# Substitutions in a nanobody against a CHC2 zinc finger domain-containing protein

The target is a CHC2 zinc finger domain-containing protein from Lachnospiraceae.

Target sequence: MSIFAKVKERVTAIDAFRYYGIAVNNKGMCCCPFHNDKHPSMKVDNRYHCFACGADGDVIDFVSNYFGLSIIDSVKKLNEDFFLGIEFGYDNGKTYR

Starting nanobody, numbered sequentially along the chain: QVQLVETGGGLVQPGGSLKLSCAASGSISSFDFLGWYRQAPGKQRELVATMASDGTTNSEDSVKGRFTISRDNAKNTVYLQMNSLKPEDTAVYYCNAVDVGYDFDMYWGQGTQVTVSS

The structures and binding effects described here, however plausible, are computed predictions and have not been measured.

## Design 1: F33W, T50S and N96S

Consider F33W, T50S and N96S, which together are predicted to improve binding. In CDR1, Trp33 rests against the target's Ser41, Phe51 and Ala52 as phenylalanine does, perhaps covering them more fully. In CDR2, Ser50 keeps threonine's hydrogen bond to the target's Ala52 backbone but gives up packing on Phe51. Position 96 loses only a marginal contact. This design becomes the parent sequence, on which further substitutions are made.

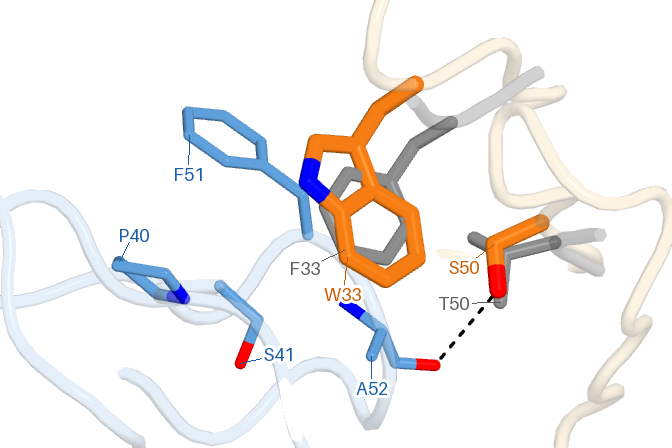
F33W and T50S beside target Ser41, Phe51 and Ala52, with old side chains gray, new ones orange and target residues blue. Dashes in these pictures mark polar contacts in a single prediction; the discussion ignores those that don't recur across predictions.

## Design 2: G101L, Y102K and F104Y

The G101L, Y102K and F104Y variant is a worse predicted binder than the parent sequence. Within CDR3, Leu101 loses glycine's backbone hydrogen bond to target Lys27, while position 102 still makes no lasting contact. Tyr104 adds packing on target Met29, and binder Met106 reaches target His49, but the lost bond may outweigh these gains.

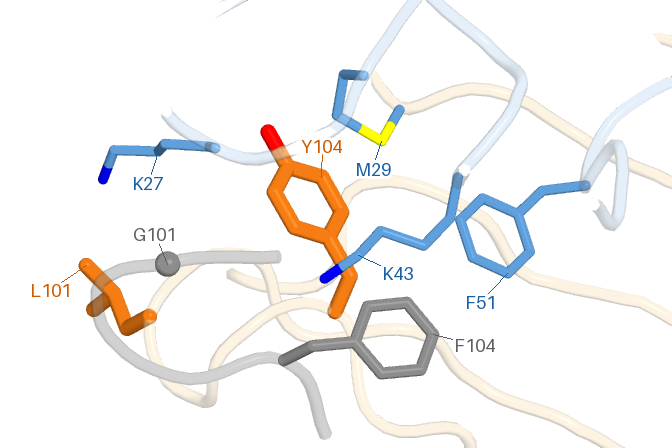
F104Y and G101L near target Lys27, Met29, Lys43 and Phe51, with the old binder overlaid on the new pose.

## Design 3: S50R and D103N

The S50R and D103N variant, set against the parent sequence, is computed to bind far more weakly and cannot be placed reliably on the target. In the parent, Asp103 has no persistent contact, whereas Ser50 bonds to the target's Ala52 backbone. Crowding by the long arginine is therefore the likelier cause.

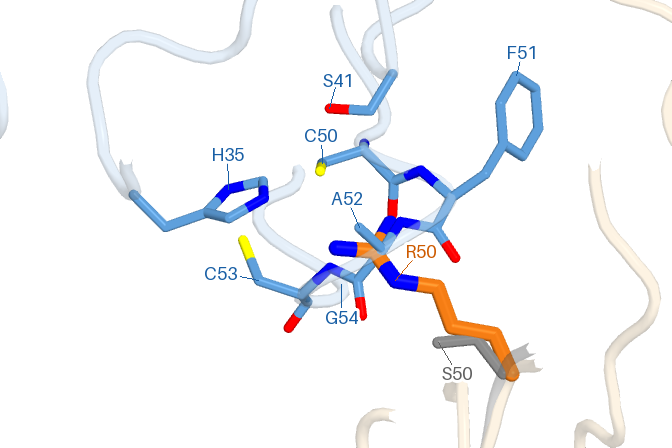
S50R overlaid on the earlier pose, near target His35, Phe51, Ala52 and Cys53.

## Design 4: N58V and G101E

Consider N58V and G101E, which are expected to worsen binding. Val58 trades asparagine's hydrogen bond to the target's Ala52 backbone for packing, and binder Ser50 also loses its bond there. Glu101 replaces a backbone hydrogen bond to target Lys27 with a salt bridge, which apparently does not compensate.

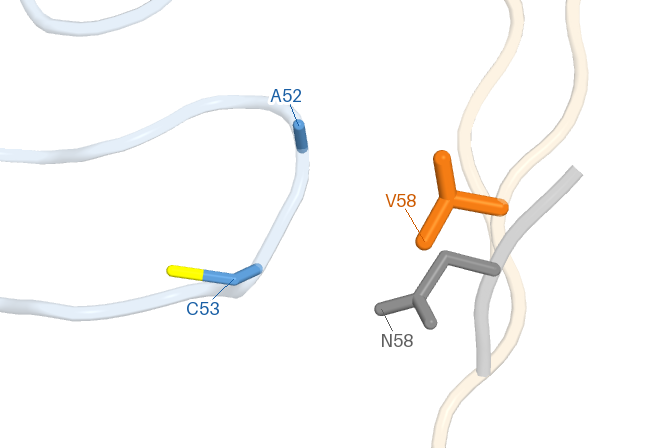
N58V beside target Ala52 and Cys53.

## Design 5: S50V, D54E and F104P

With S50V, D54E and F104P, the nanobody is a far worse predicted binder, with no dependable model of the complex. Valine lacks the hydroxyl that Ser50 offers to target Ala52. Proline removes the ring lying against target Lys43 and Phe51 and may distort CDR3. Binder Asp54 only grazes target His39, so its replacement probably matters less.

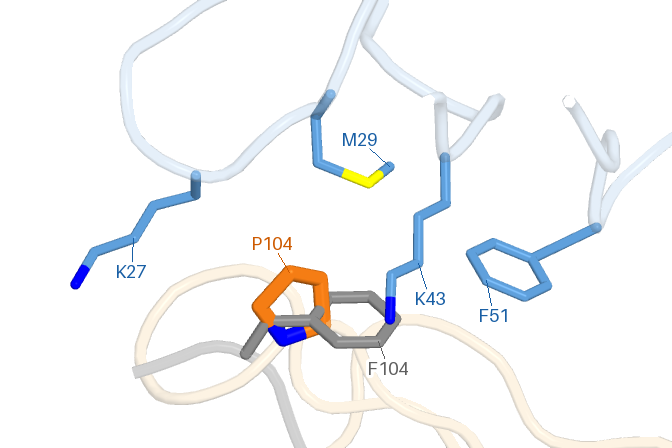
F104P near target Lys27, Met29, Lys43 and Phe51.

## Design 6: W33K, G101D and M106L

The W33K, G101D and M106L variant is modelled as far weaker than the parent sequence, and its placement is uncertain. All three original residues touch the target: Trp33 and Met106 both meet its Phe51, and Gly101 bonds to its Lys27. Replacing a broad aromatic ring with charged lysine is plausibly costly, although that effect is not isolated.

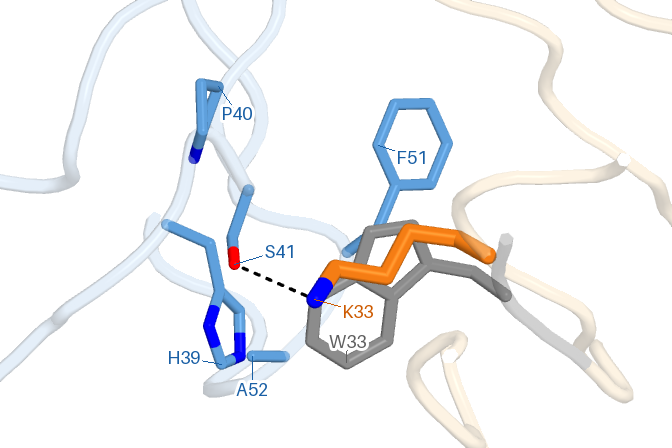
W33K beside target Ser41, Phe51 and Ala52.

## Design 7: W33Y, S50T and N58Y

Consider W33Y, S50T and N58Y, which greatly worsen predicted binding and leave no trustworthy pose. In the parent sequence, all three positions converge on target Ala52, Trp33 by packing and the others by hydrogen bonds to its backbone. Reshaping them together may spoil the fit, even though two substitutions are conservative.

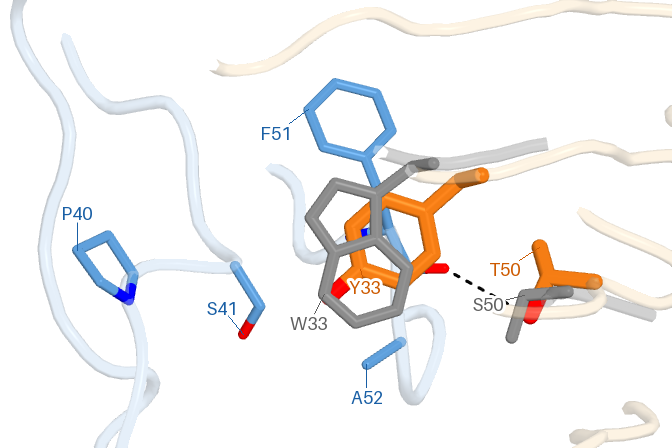
W33Y and S50T near target Ser41, Phe51 and Ala52.

## Design 8: W33F, S50T and D99N

The W33F, S50T and D99N variant is a worse computed binder than the parent sequence. Phe33 keeps tryptophan's partners, but Thr50 bonds to the target backbone at Phe51 instead of Ala52. Binder Leu47 loses target Cys53, and binder Gly101 loses target Lys27. Since position 99 has no stable contact either way, the result supports the pairing of Trp33 with Ser50.

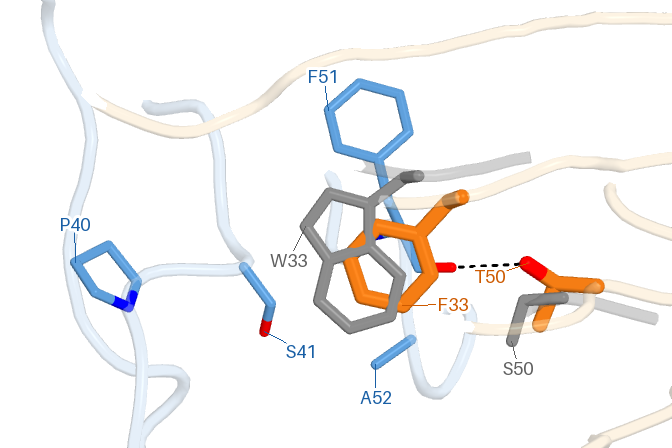
W33F and S50T beside target Ser41, Phe51 and Ala52.

## Design 9: F104L and M106E

The F104L and M106E variant, set against the parent sequence, is a stronger predicted binder. Leu104 retains packing on target Lys43 and Phe51 and adds Met29. Glu106 still lies against Phe51, as methionine does, while its carboxylate forms a salt bridge with Lys43. The gain may come from adding charge pairing without sacrificing nonpolar contact. Both substitutions enter the parent sequence.

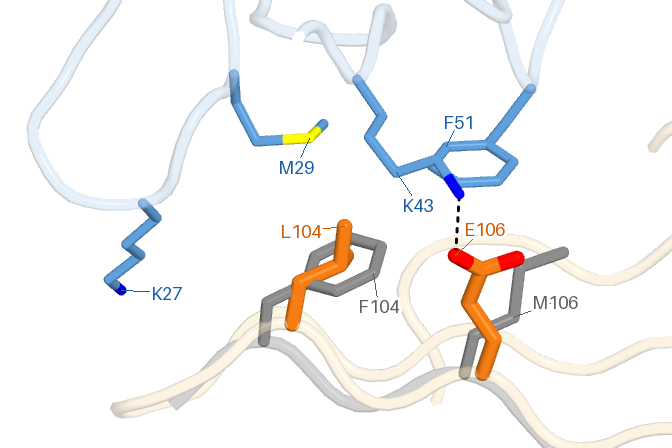
F104L and M106E near target Met29, Lys43 and Phe51.

## Design 10: S50R, G101P and E106G

Consider S50R, G101P and E106G, which are predicted to weaken binding severely, leaving the complex unresolved. Glycine at 106 removes the salt bridge to target Lys43, proline constrains the backbone that bonds to target Lys27, and arginine may crowd target Ala52. Any of these could contribute.

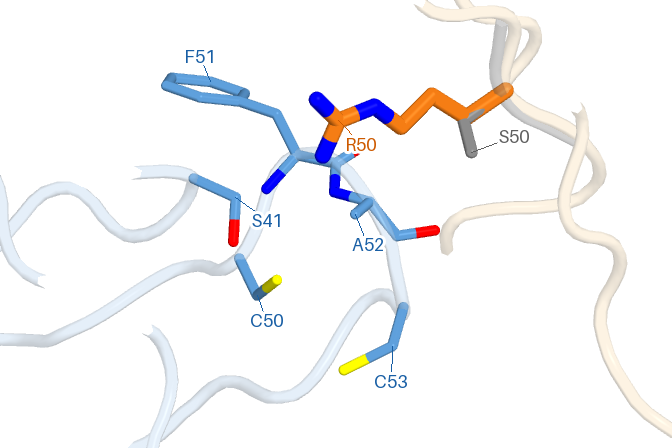
S50R overlaid on the earlier pose, near target Ser41, Phe51 and Ala52.

## Design 11: S50G, G101A and Y102F

With S50G, G101A and Y102F, the nanobody is a far worse modelled binder and has no reliable pose. Glycine deletes the serine side chain that meets target Ala52, while alanine may alter the loop at target Lys27, which binder Tyr102 only brushes.

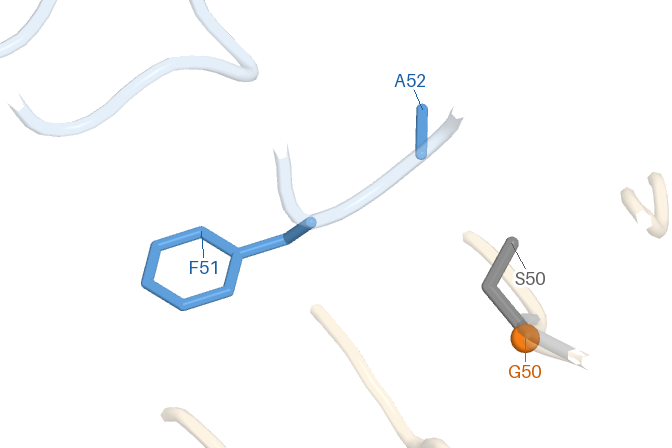
S50G overlaid on the earlier pose, beside target Phe51 and Ala52.

## Design 12: S50R and Y102A

The S50R and Y102A variant is expected to bind far more weakly than the parent sequence, and no convincing complex emerges. Tyr102 scarcely reaches the target, so suspicion again falls on arginine replacing the small serine at target Ala52, although an effect of alanine on loop shape remains possible.

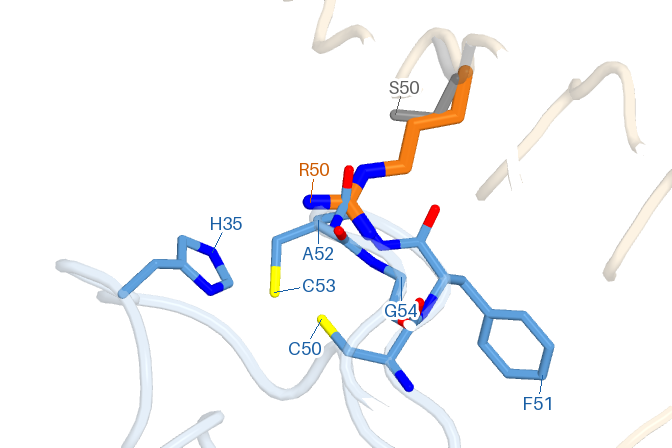
S50R overlaid on the earlier pose, near target His35, Phe51 and Ala52.

## Design 13: W33L, Y102R and L104V

Consider W33L, Y102R and L104V, which lower predicted affinity. Leu33 meets the same target residues as tryptophan, and position 102 remains peripheral. The shorter Val104 keeps target Met29 but loses Lys43 and Phe51, while binder Asn58 loses its bond to target Ala52. The smaller side chains probably cover this surface less well.

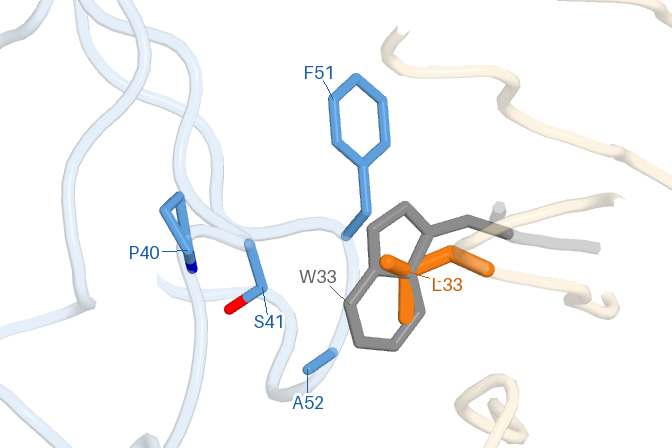
W33L beside target Ser41, Phe51 and Ala52.

## Design 14: S50T, N58Y and E106K

The S50T, N58Y and E106K variant is a worse predicted binder than the parent sequence. Both hydrogen bonds to target Ala52 disappear: Thr50 switches to the neighboring Phe51 backbone, and Tyr58 merely packs. Lys106 forfeits the salt bridge and may repel target Lys43. Contacts also shift elsewhere, with binder Gly101 losing target Lys27 as binder Val100 gains it.

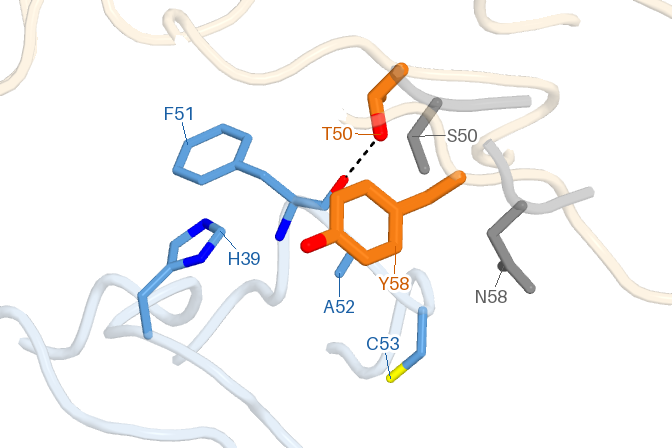
S50T and N58Y near target His39, Phe51, Ala52 and Cys53.

## Design 15: S50V, Y102F and E106Q

The S50V, Y102F and E106Q variant, set against the parent sequence, has far weaker computed binding and no well-defined placement. Neutral glutamine cannot preserve the salt bridge to target Lys43, nor can valine's side chain bond to target Ala52. These losses seem more important than the change at peripheral position 102.

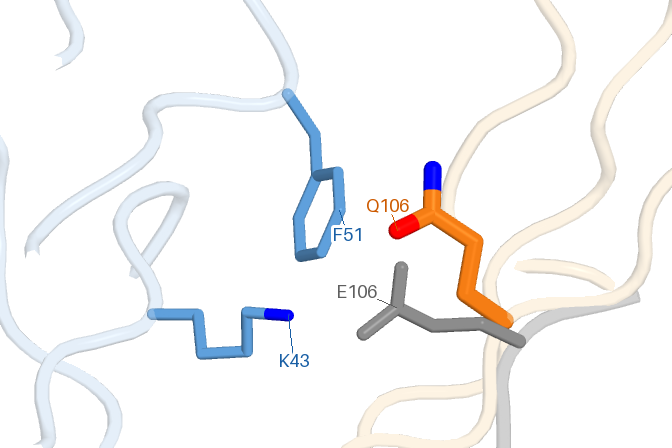
E106Q overlaid on the earlier pose, beside target Lys43 and Phe51.

## Design 16: Y102F and L104E

Consider Y102F and L104E, which sharply worsen predicted binding. Leucine at 104 packs against target Met29, Lys43 and Phe51, whereas glutamate only skims Lys43. Position 102 loses just a faint contact with target Lys27. Position 104 thus appears to need nonpolar bulk, despite the nearby positive charge.

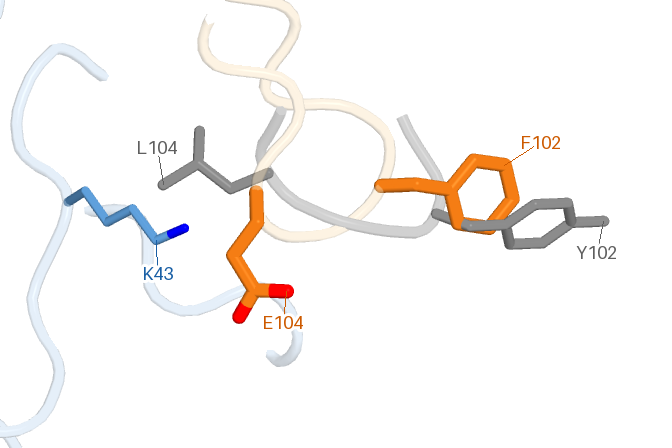
L104E and Y102F with target Lys43, the old binder overlaid on the new pose.

## Design 17: S50Q, Y102F and E106N

With S50Q, Y102F and E106N, the nanobody is a far worse predicted binder, and its orientation is undetermined. Glutamine may be too long to reproduce serine's bond to target Ala52, and asparagine lacks the charge to pair with target Lys43. Any contribution from Phe102 cannot be separated.

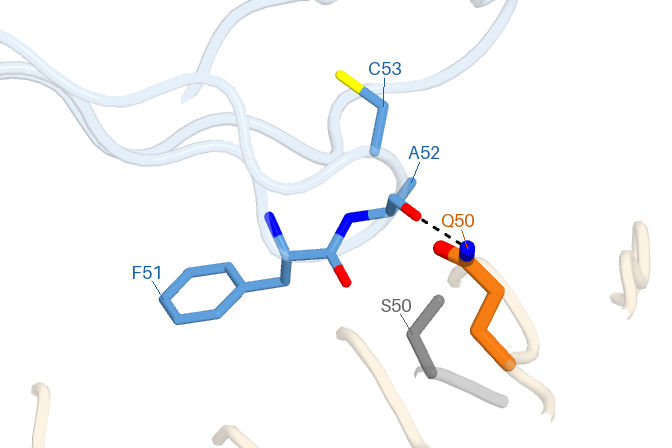
S50Q near target Phe51, Ala52 and Cys53.

## Design 18: N58R, V100T and G101R

The N58R, V100T and G101R variant, set against the parent sequence, is predicted to bind more strongly. Arg58 exchanges the hydrogen bond to target Ala52 for packing on both Ala52 and His35. Thr100 gives up packing on target Met29 and gains a backbone hydrogen bond to target Lys27, while Arg101 preserves glycine's bond to that lysine. The longer reach at 58 and the added bond may both help. All three substitutions are kept.

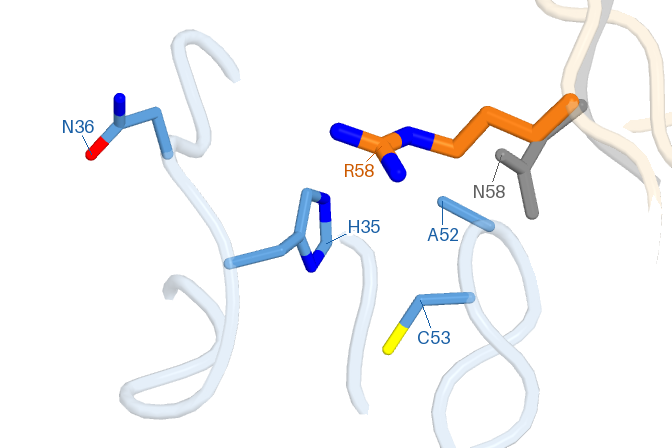
N58R near target His35, Asn36, Ala52 and Cys53.

## What the predictions favor

Design 18 is the best overall, with far better predicted binding than the starting nanobody. It carries F33W, T50S, N58R, N96S, V100T, G101R, F104L and M106E.

Final sequence: QVQLVETGGGLVQPGGSLKLSCAASGSISSFDWLGWYRQAPGKQRELVASMASDGTTRSEDSVKGRFTISRDNAKNTVYLQMNSLKPEDTAVYYCSAVDTRYDLDEYWGQGTQVTVSS

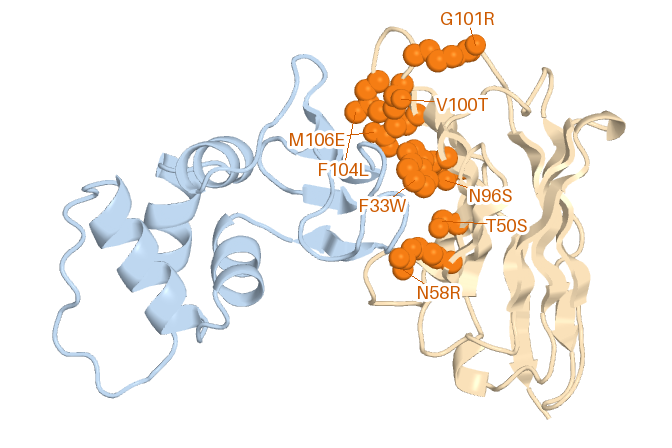
The final complex, with the target pale blue, the binder pale orange and side chains that differ from the start as orange spheres.

The predictions favor a binder that surrounds the target's Phe51 and Ala52, using a broad aromatic residue at 33, a small hydrogen-bonding serine at 50 and a nonpolar leucine at 104. Binder Val98 also covers Phe51, while framework Tyr37 meets target His49 and framework Leu47 meets target Cys53 and Gly54, although these three binder positions are never varied.

Around this center, the models favor an acidic residue at 106 for target Lys43, arginine at 58 to reach target His35, and backbone hydrogen bonds from 100 and 101 to target Lys27.

They disfavor replacing Ser50, shrinking Trp33, putting glutamate, proline or valine at 104, and removing the negative charge from Glu106. Because every design combines substitutions, these preferences are inferences, best supported where several designs agree.